# Fitting a minibinder to a DUF4296 protein

A surface that mixes oily and charged side chains poses a chemical problem: a binder must cover the oily patches without cutting charges off from water and leaving them unpaired. The target here, a DUF4296 domain-containing protein from Bacteroidota, offers such a site, built mostly from helices.

Target sequence: MKFISTFSSTLIFFIVSFNTMAQKEPTSKELEPLYRMYILSRCIYLGFDRDKVFDKDISFSVLNDITQYVTLNSHGRQLDSLVRLKLQSIPQSTIEEYEKKRAIILESILYCDSQELKKQVKEILKSPKKAI

Starting minibinder, 93 residues: SIKKAAEFKKQVDEAIEKLEELGLLEESFVRFLIKNATILVAYLGEVEKEIEELEAEGKDSEALQNARISHLISSVMIRFYINMLRKIIERNS

Modelled complex:
Amino acid sequence: MKFISTFSSTLIFFIVSFNTMAQKEPTSKELEPLYRMYILSRCIYLGFDRDKVFDKDISFSVLNDITQYVTLNSHGRQLDSLVRLKLQSIPQSTIEEYEKKRAIILESILYCDSQELKKQVKEILKSPKKAI
Amino acid sequence: SIKKAAEFKKQVDEAIEKLEELGLLEESFVRFLIKNATILVAYLGEVEKEIEELEAEGKDSEALQNARISHLISSVMIRFYINMLRKIIERNS
């Protein structure tokens, strides 16, 4: 039957194509600085309540490419949890709202370069990748 | 401080040349890093031009402060990309 033979050939081609789509993925060492950049960008973006001025900044647009790796490895929840904890830890100024804005940027840069975040990102990268 | 885009462009171009010598330009992760570094360096150049224009107006405005913040953040991100490219070069040299 022609229909069955064509279907089998299509399925074999699809299976072969699917297997050959496997590509070299970044190592954990390569992902670690990308994940720290993700944290930096999310801390600033969310710390300023997604201010429209940051919507136009190309460095946040480039975040989409970084987020692709975060999503493919199923690490978004864990990284976003670190972002929330960091933002909650930044002291609130009772005197001037402008001081709160400056503290957010400084604290985010300091956190991005910190040994604390480097360790936390390395632990996240050891987590199972394909849980979903 | 404000004139970083030209130096970063030089550093990215140097990294690209070395990666070409190593035969790594077709690696998808290398292409990803080069693409993002190149886009950010071009953007940083535009931000530097905007800062110069705003400073020439003599106003210490919110627009000038936001442009300086964008410059700082973009500079930090470009350094990360350059460092990642340099580590790939070092590992394969």

All structures and effects described here come from computer prediction, not from measurement. The binder meets the target through its second and third helices, and each mutant is made from the best design so far and compared with it. Changes are always in the binder, and target residues are identified as such.

## N36R/F80V

Is N36R/F80V a neutral change for predicted binding? No, it's detrimental. On helix 2, R36 adds a salt bridge to target D65, but the binder's K35 loses its own bridge to that residue. On helix 3, F80 covers target P33, R36, M37 and C112, whereas valine reaches only M37. Trading one bridge for another probably cannot repay the lost coverage.

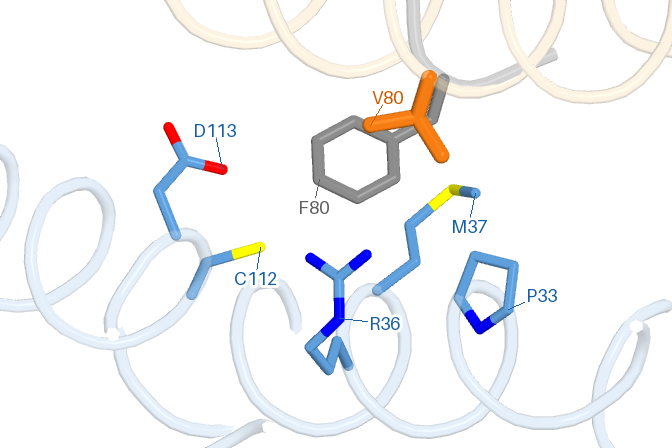
F80V near target P33, R36, M37 and C112, with the old side chain gray, the new one orange and target residues blue, as in all the close-ups. The close-ups each come from a single predicted structure, whose polar contacts are dashed; only those that persist from model to model count as bonds in the text.

## F80L/R91I

Would F80L/R91I be expected to help or hurt the interaction? Hurt, badly. The changes remove a broad aromatic ring and R91's salt bridge to target E30, both on helix 3. The mutant cannot be placed reliably on the target, so there are no new contacts to show which loss matters more.

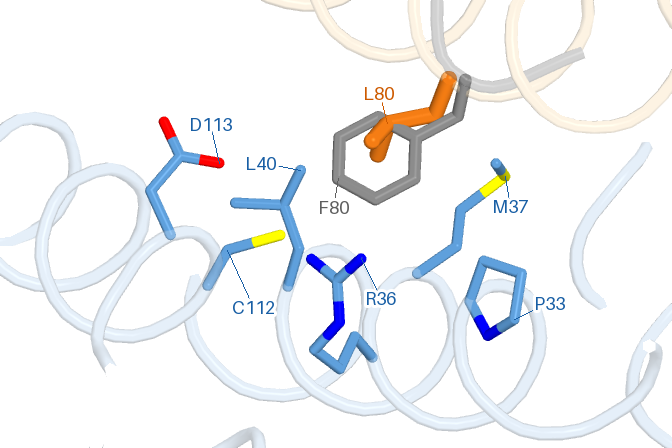
F80L with target P33, R36, M37 and C112.

## E27G/F29Y

Does E27G/F29Y favour or disfavour modelled binding? It disfavours it. Loop residue E27 only grazes target K24, and glycine makes no lasting contact. On helix 2, F29 lies against target P26, E30, L34 and Y69. Tyrosine loses P26 and L34, though its backbone hydrogen-bonds to Y69. The added hydroxyl may suit this partly oily patch poorly.

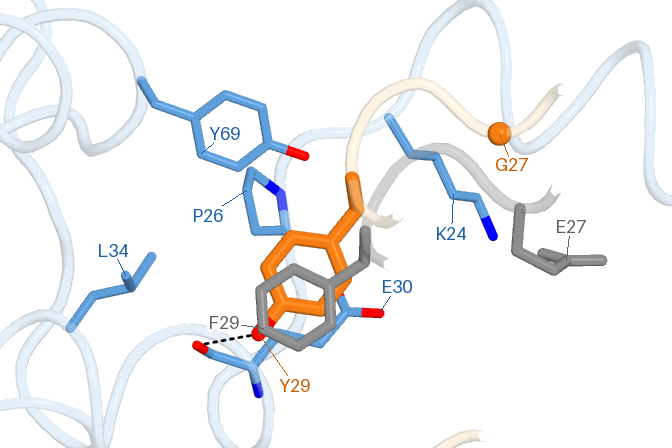
E27G/F29Y beside target K24, P26, E30, L34 and Y69.

## F32M/Y81L

Is F32M/Y81L predicted to leave binding unchanged? No, it's highly beneficial, and this becomes the best design so far. On helix 2, M32 keeps phenylalanine's contacts with target L34, D65 and Y69, dropping I66. On helix 3, L81 keeps target M37 but drops V62. The binder's N36 gains a hydrogen bond to target D65. Slimmer side chains may let the helices settle better, though the contacts hardly explain so large a gain.

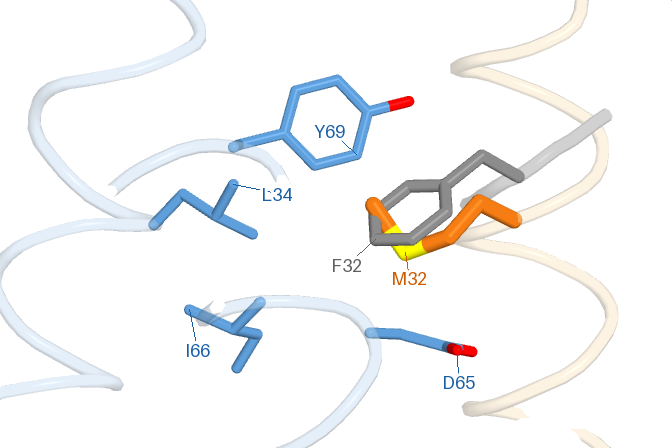
F32M among target L34, D65, I66 and Y69.

## S28W/F29Y

Would S28W/F29Y help or hurt the predicted interaction? Hurt, by a wide margin. Unlike serine, W28 lies firmly against target F18, Q23 and Y69, and its backbone hydrogen-bonds to Q23. Y29 bonds to the backbone of target E30 but leaves Y69. Meanwhile the binder's M32 loses target L34, D65 and Y69, suggesting that extra bulk levers this end of helix 2 out of place.

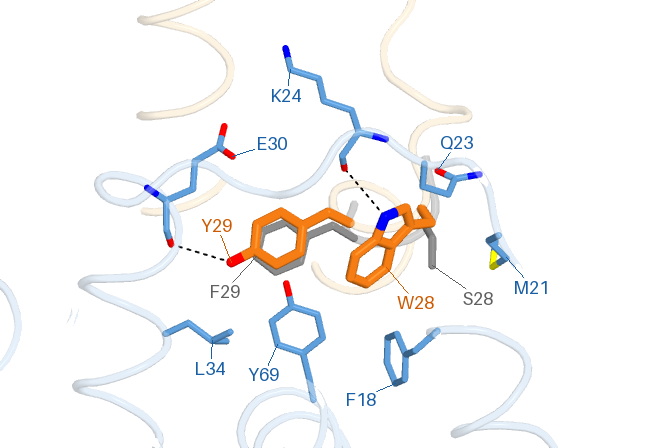
S28W/F29Y with target F18, Q23, E30 and Y69.

## E27R/N36F

Does the prediction favour or disfavour E27R/N36F? It disfavours it. R27 gains a salt bridge to target E30 and a hydrogen bond to the backbone of target K24. F36 touches target V62, D65 and I66, but cannot keep asparagine's hydrogen bond to D65. The binder's K35 and M32 also lose D65, and stripping this carboxylate of polar partners plausibly outweighs the loop's gains.

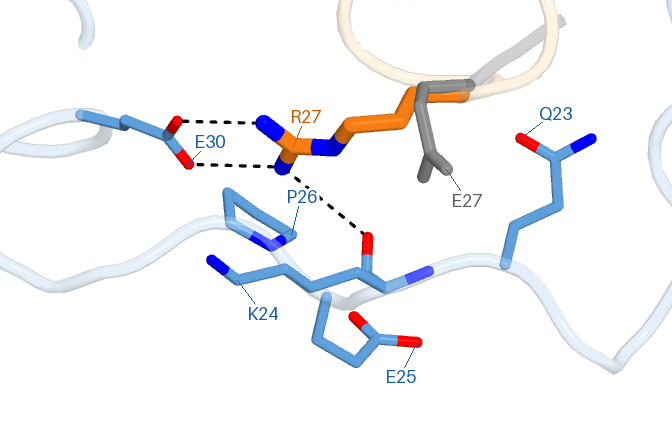
E27R near target K24 and E30, with the old binder superimposed on the new pose.

## L81F/R91M

Is L81F/R91M neutral as far as computed binding goes? Yes, roughly, so it is not kept. F81 touches target V62 as well as M37, while position 91 swaps contact with target K29 for E30. Unless the effects cancel, position 81 seems to accept a ring without a hydroxyl, and position 91 can spare its charge.

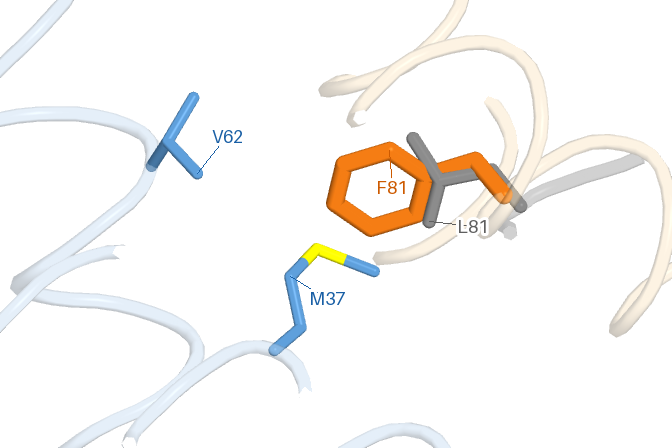
L81F beside target M37 and V62.

## M77F/F80R

Would M77F/F80R be expected to help or hurt? Help, and both changes carry forward. On helix 3, F77 retains methionine's contacts with target M37, S59 and V62 and adds L40, S41 and F60. R80 gives up the ring's contacts but forms a salt bridge with target D113, despite sitting near the like charge of target R36. A better-filled pocket and a charge pair at its rim could both contribute.

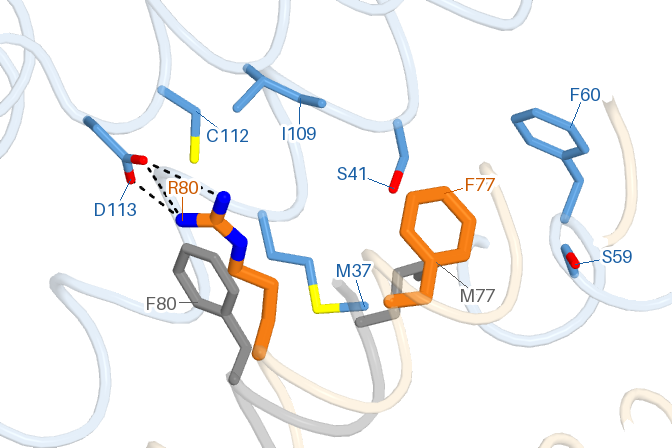
M77F/F80R with target M37, S41, S59, F60 and D113.

## L40Y/I88N

Does L40Y/I88N favour or disfavour predicted binding? Neither, it seems, and it is set aside. On helix 2, Y40 keeps leucine's contacts with target I58 and S59, hydrogen-bonds to their backbones and reaches V62. On helix 3, N88 replaces isoleucine's contact with target E30 with a hydrogen bond. Such bonds may merely replace those the polar groups would make with water.

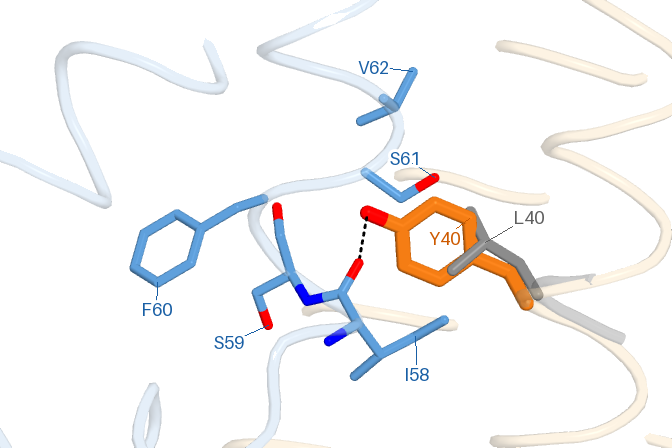
L40Y next to target I58, S59 and V62.

## N36Y/Q65E

Is N36Y/Q65E neutral in the model? No, it's detrimental. Y36 keeps a hydrogen bond to target D65 and adds contact with I66, yet the binder's K35 bridge and M32 contact to D65 disappear. On helix 3, E65 touches target Y98 as glutamine does. The ring may crowd its neighbours, although the new negative charge could also cost something.

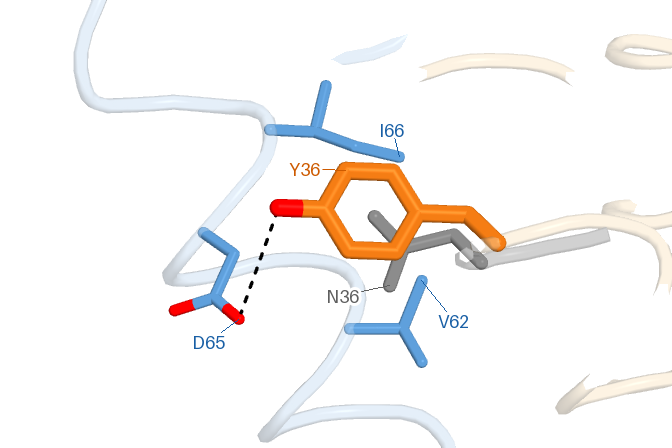
N36Y against target V62, D65 and I66.

## I73Q/L81I

Would I73Q/L81I help or hurt computed binding? Hurt, severely, leaving no dependable model of the complex. On helix 3, I73 sits among target I44, F48, F54, F60 and I105, an oily cluster with little to offer glutamine's amide. That mismatch is the likely cause, but a branched isoleucine at 81, where leucine meets target M37, may contribute.

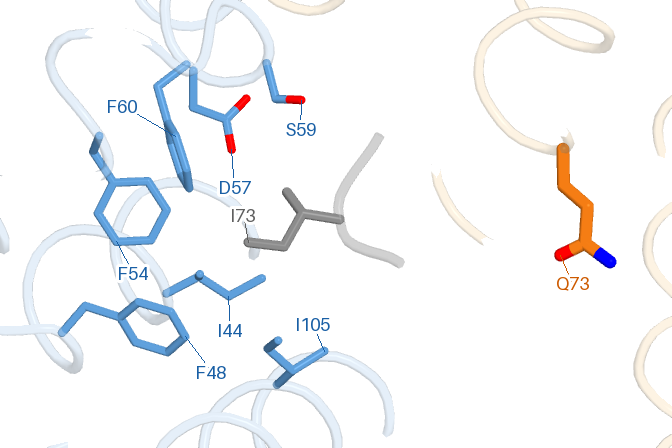
I73Q among target I44, F48, F54, F60 and I105, with the mutant overlaid on the earlier design's pose.

## L40Y/Q65V

Does L40Y/Q65V favour or disfavour modelled binding? It disfavours it. Y40 again hydrogen-bonds to the target backbone, here at S59 and V62. V65 loses glutamine's contact with target Y98, and the binder's I69 loses target F48, Y98 and I105. Since L40Y is tolerated alongside I88N, suspicion falls on valine, which is short and a poor helix former.

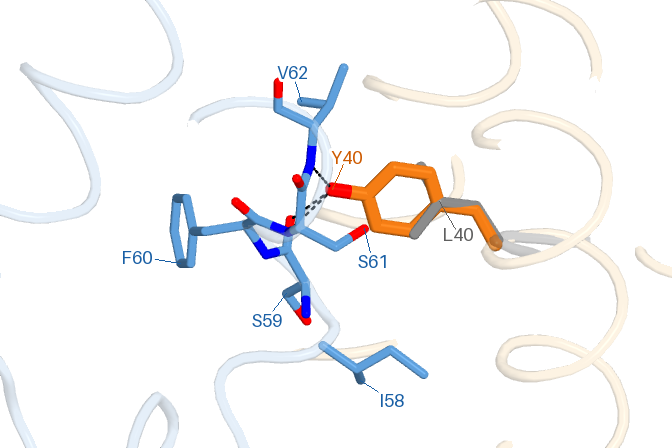
L40Y with target I58, S59 and V62.

## I39T/Q65F

Is I39T/Q65F expected to be neutral for binding? Yes, more or less, and it is not adopted. Position 39 on helix 2 only brushes target I58 with either side chain. F65 touches target Y98 and adds K101, but the binder's I69 loses Y98, so contact seems mostly to be redistributed.

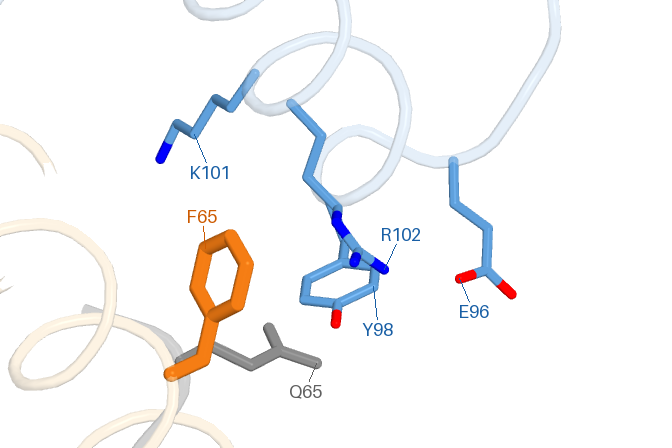
Q65F beside target Y98 and K101.

## Q65E/F77D

Would Q65E/F77D help or hurt the predicted interaction? Hurt, drastically, and no trustworthy placement emerges. F77 fills a pocket lined by target M37, L40, S41, S59, F60 and V62, where aspartate would leave a gap and bury an unpaired charge. Q65E, beside target Y98, also occurs in a milder setback, which points to F77D as the greater problem.

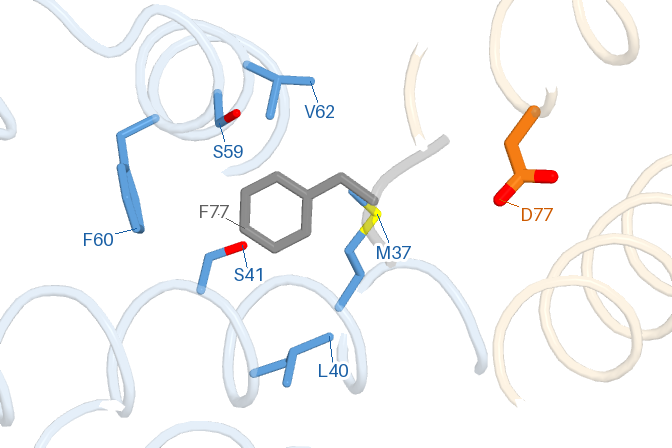
F77D among target M37, L40, F60 and V62, with the mutant overlaid on the earlier design's pose.

## S1D/R79A

Does S1D/R79A favour or disfavour predicted binding? It favours it, giving a new best design so far. Neither the first residue nor position 79 on helix 3 has a lasting target contact, before or after. Elsewhere, the binder's N66 and I69 gain target F54, while I73 trades F54 for S59. An indirect effect of charge or helix stability is possible, but the contacts do not establish a cause.

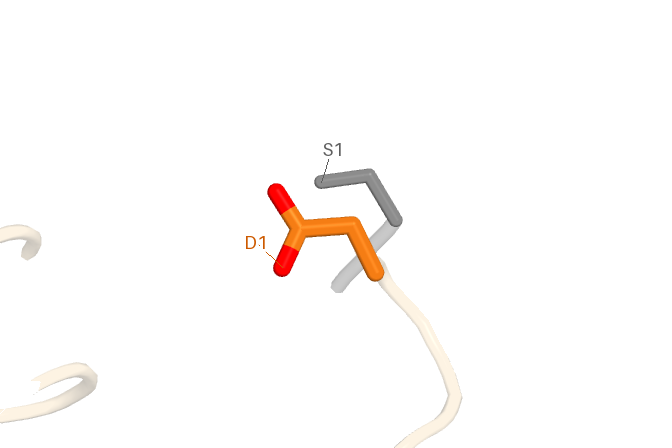
S1D, with no target residue near enough to appear.

## R68K/I73M

Is R68K/I73M a neutral change in the prediction? No, it's detrimental. Either basic residue at 68 only skims target Y98. M73 keeps target I44, F48 and I105 and gains F54, but loses S59 and F60. The binder's N66 and I69 lose F54, and its Y43 loses a hydrogen bond to target D57. Oiliness alone seems insufficient at 73.

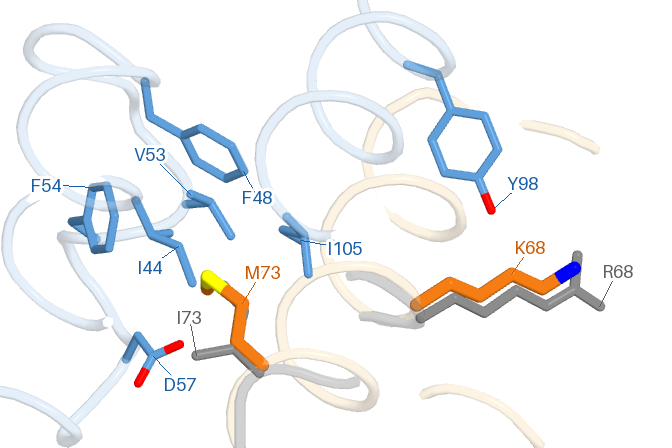
R68K/I73M with target I44, F48, F54, Y98 and I105.

## I69L/I73V

Would I69L/I73V be expected to help or hurt? Hurt. L69 keeps target Y98 and K101 but loses F48, F54 and I105. The shorter V73 gains target F54 while losing I44, F48 and S59. These positions lie one helical turn apart, and reshaping both probably loosens their shared fit to the oily cluster.

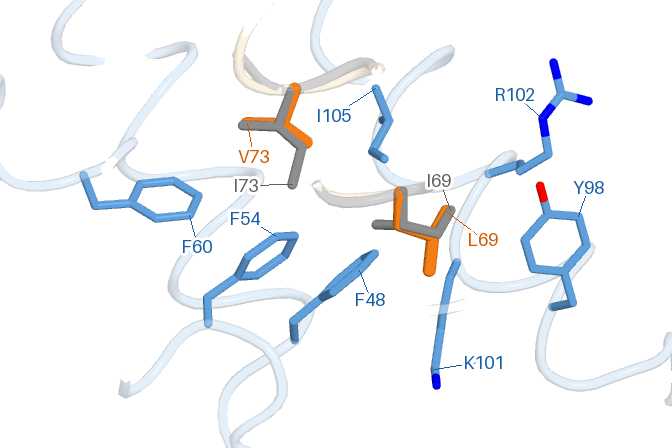
I69L/I73V near target F48, F54, F60, Y98 and I105.

## L40F/R80M

Does L40F/R80M favour or disfavour computed binding? It disfavours it. F40 touches target V62 in place of I58 and S59. M80 lies against target R36, M37 and C112 and removes the like-charge encounter with R36, but forfeits the salt bridge to D113. That bridge may be worth the nearby repulsion, though the shift at 40 could also explain the decline.

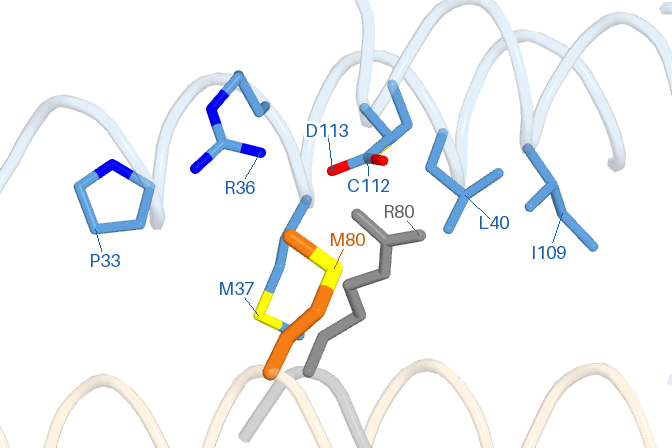
R80M with target R36, M37, C112 and D113.

## I73L/F77M

Is I73L/F77M predicted to be neutral? No, it's detrimental. L73 keeps target I44, F60 and I105 but loses F48 and S59. M77 keeps target M37, S59 and F60 but loses L40, S41, I44 and V62. Both side chains remain hydrophobic, so poorer filling of the site is the likely explanation.

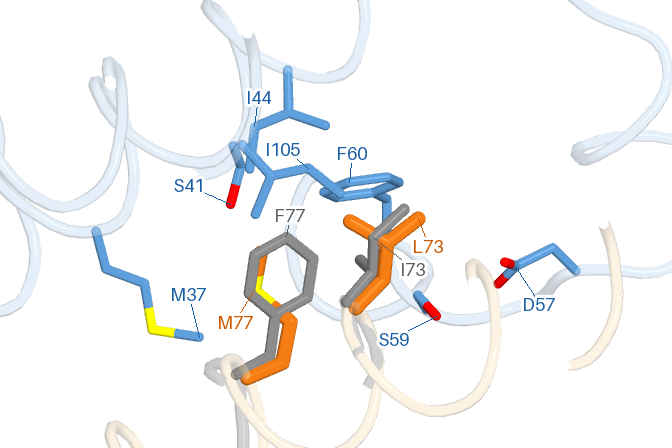
I73L/F77M among target M37, S41, I44, F60 and I105.

## What this target wants from a binder

The best design overall carries S1D/F32M/M77F/R79A/F80R/Y81L. Its predicted binding is far better than the starting design's, and its interface is modelled with confidence.

Final sequence: DIKKAAEFKKQVDEAIEKLEELGLLEESFVRMLIKNATILVAYLGEVEKEIEELEAEGKDSEALQNARISHLISSVFIARLINMLRKIIERNS

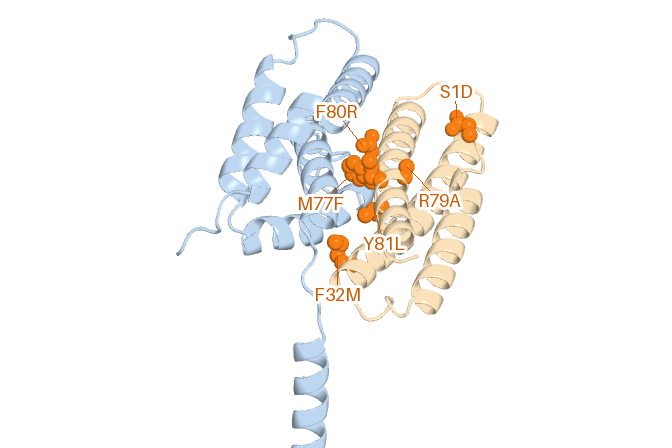
The final complex, with the target pale blue, the binder pale orange and side chains that differ from the start as orange spheres.

Because the changes come in pairs, preferences at single positions are inferences. The predictions favour a closely shaped hydrophobic stripe on helix 3: isoleucines at 69 and 73 against the target cluster around F48 and I105, and phenylalanine at 77 between target M37 and F60. Leucine, or apparently phenylalanine, suits 81. At the rim, they favour arginine at 80, within reach of target D113.

On helix 2, they favour phenylalanine at 29 and methionine at 32 against target L34 and Y69, with K35 and a compact, polar N36 serving target D65. Leucine at 40 covers target I58 and S59, and tyrosine can be tolerated there. Positions 39 and 91 appear forgiving.

The predictions argue against polar or charged groups at 73 and 77, and even against the similar hydrophobic substitutes tried at 69, 73 and 77. They also discourage extra bulk at 28, 29 and 36, aliphatic replacements at 80, and valine or glutamate at 65. Added hydrogen bonds or salt bridges tend not to pay when established contacts are lost in exchange.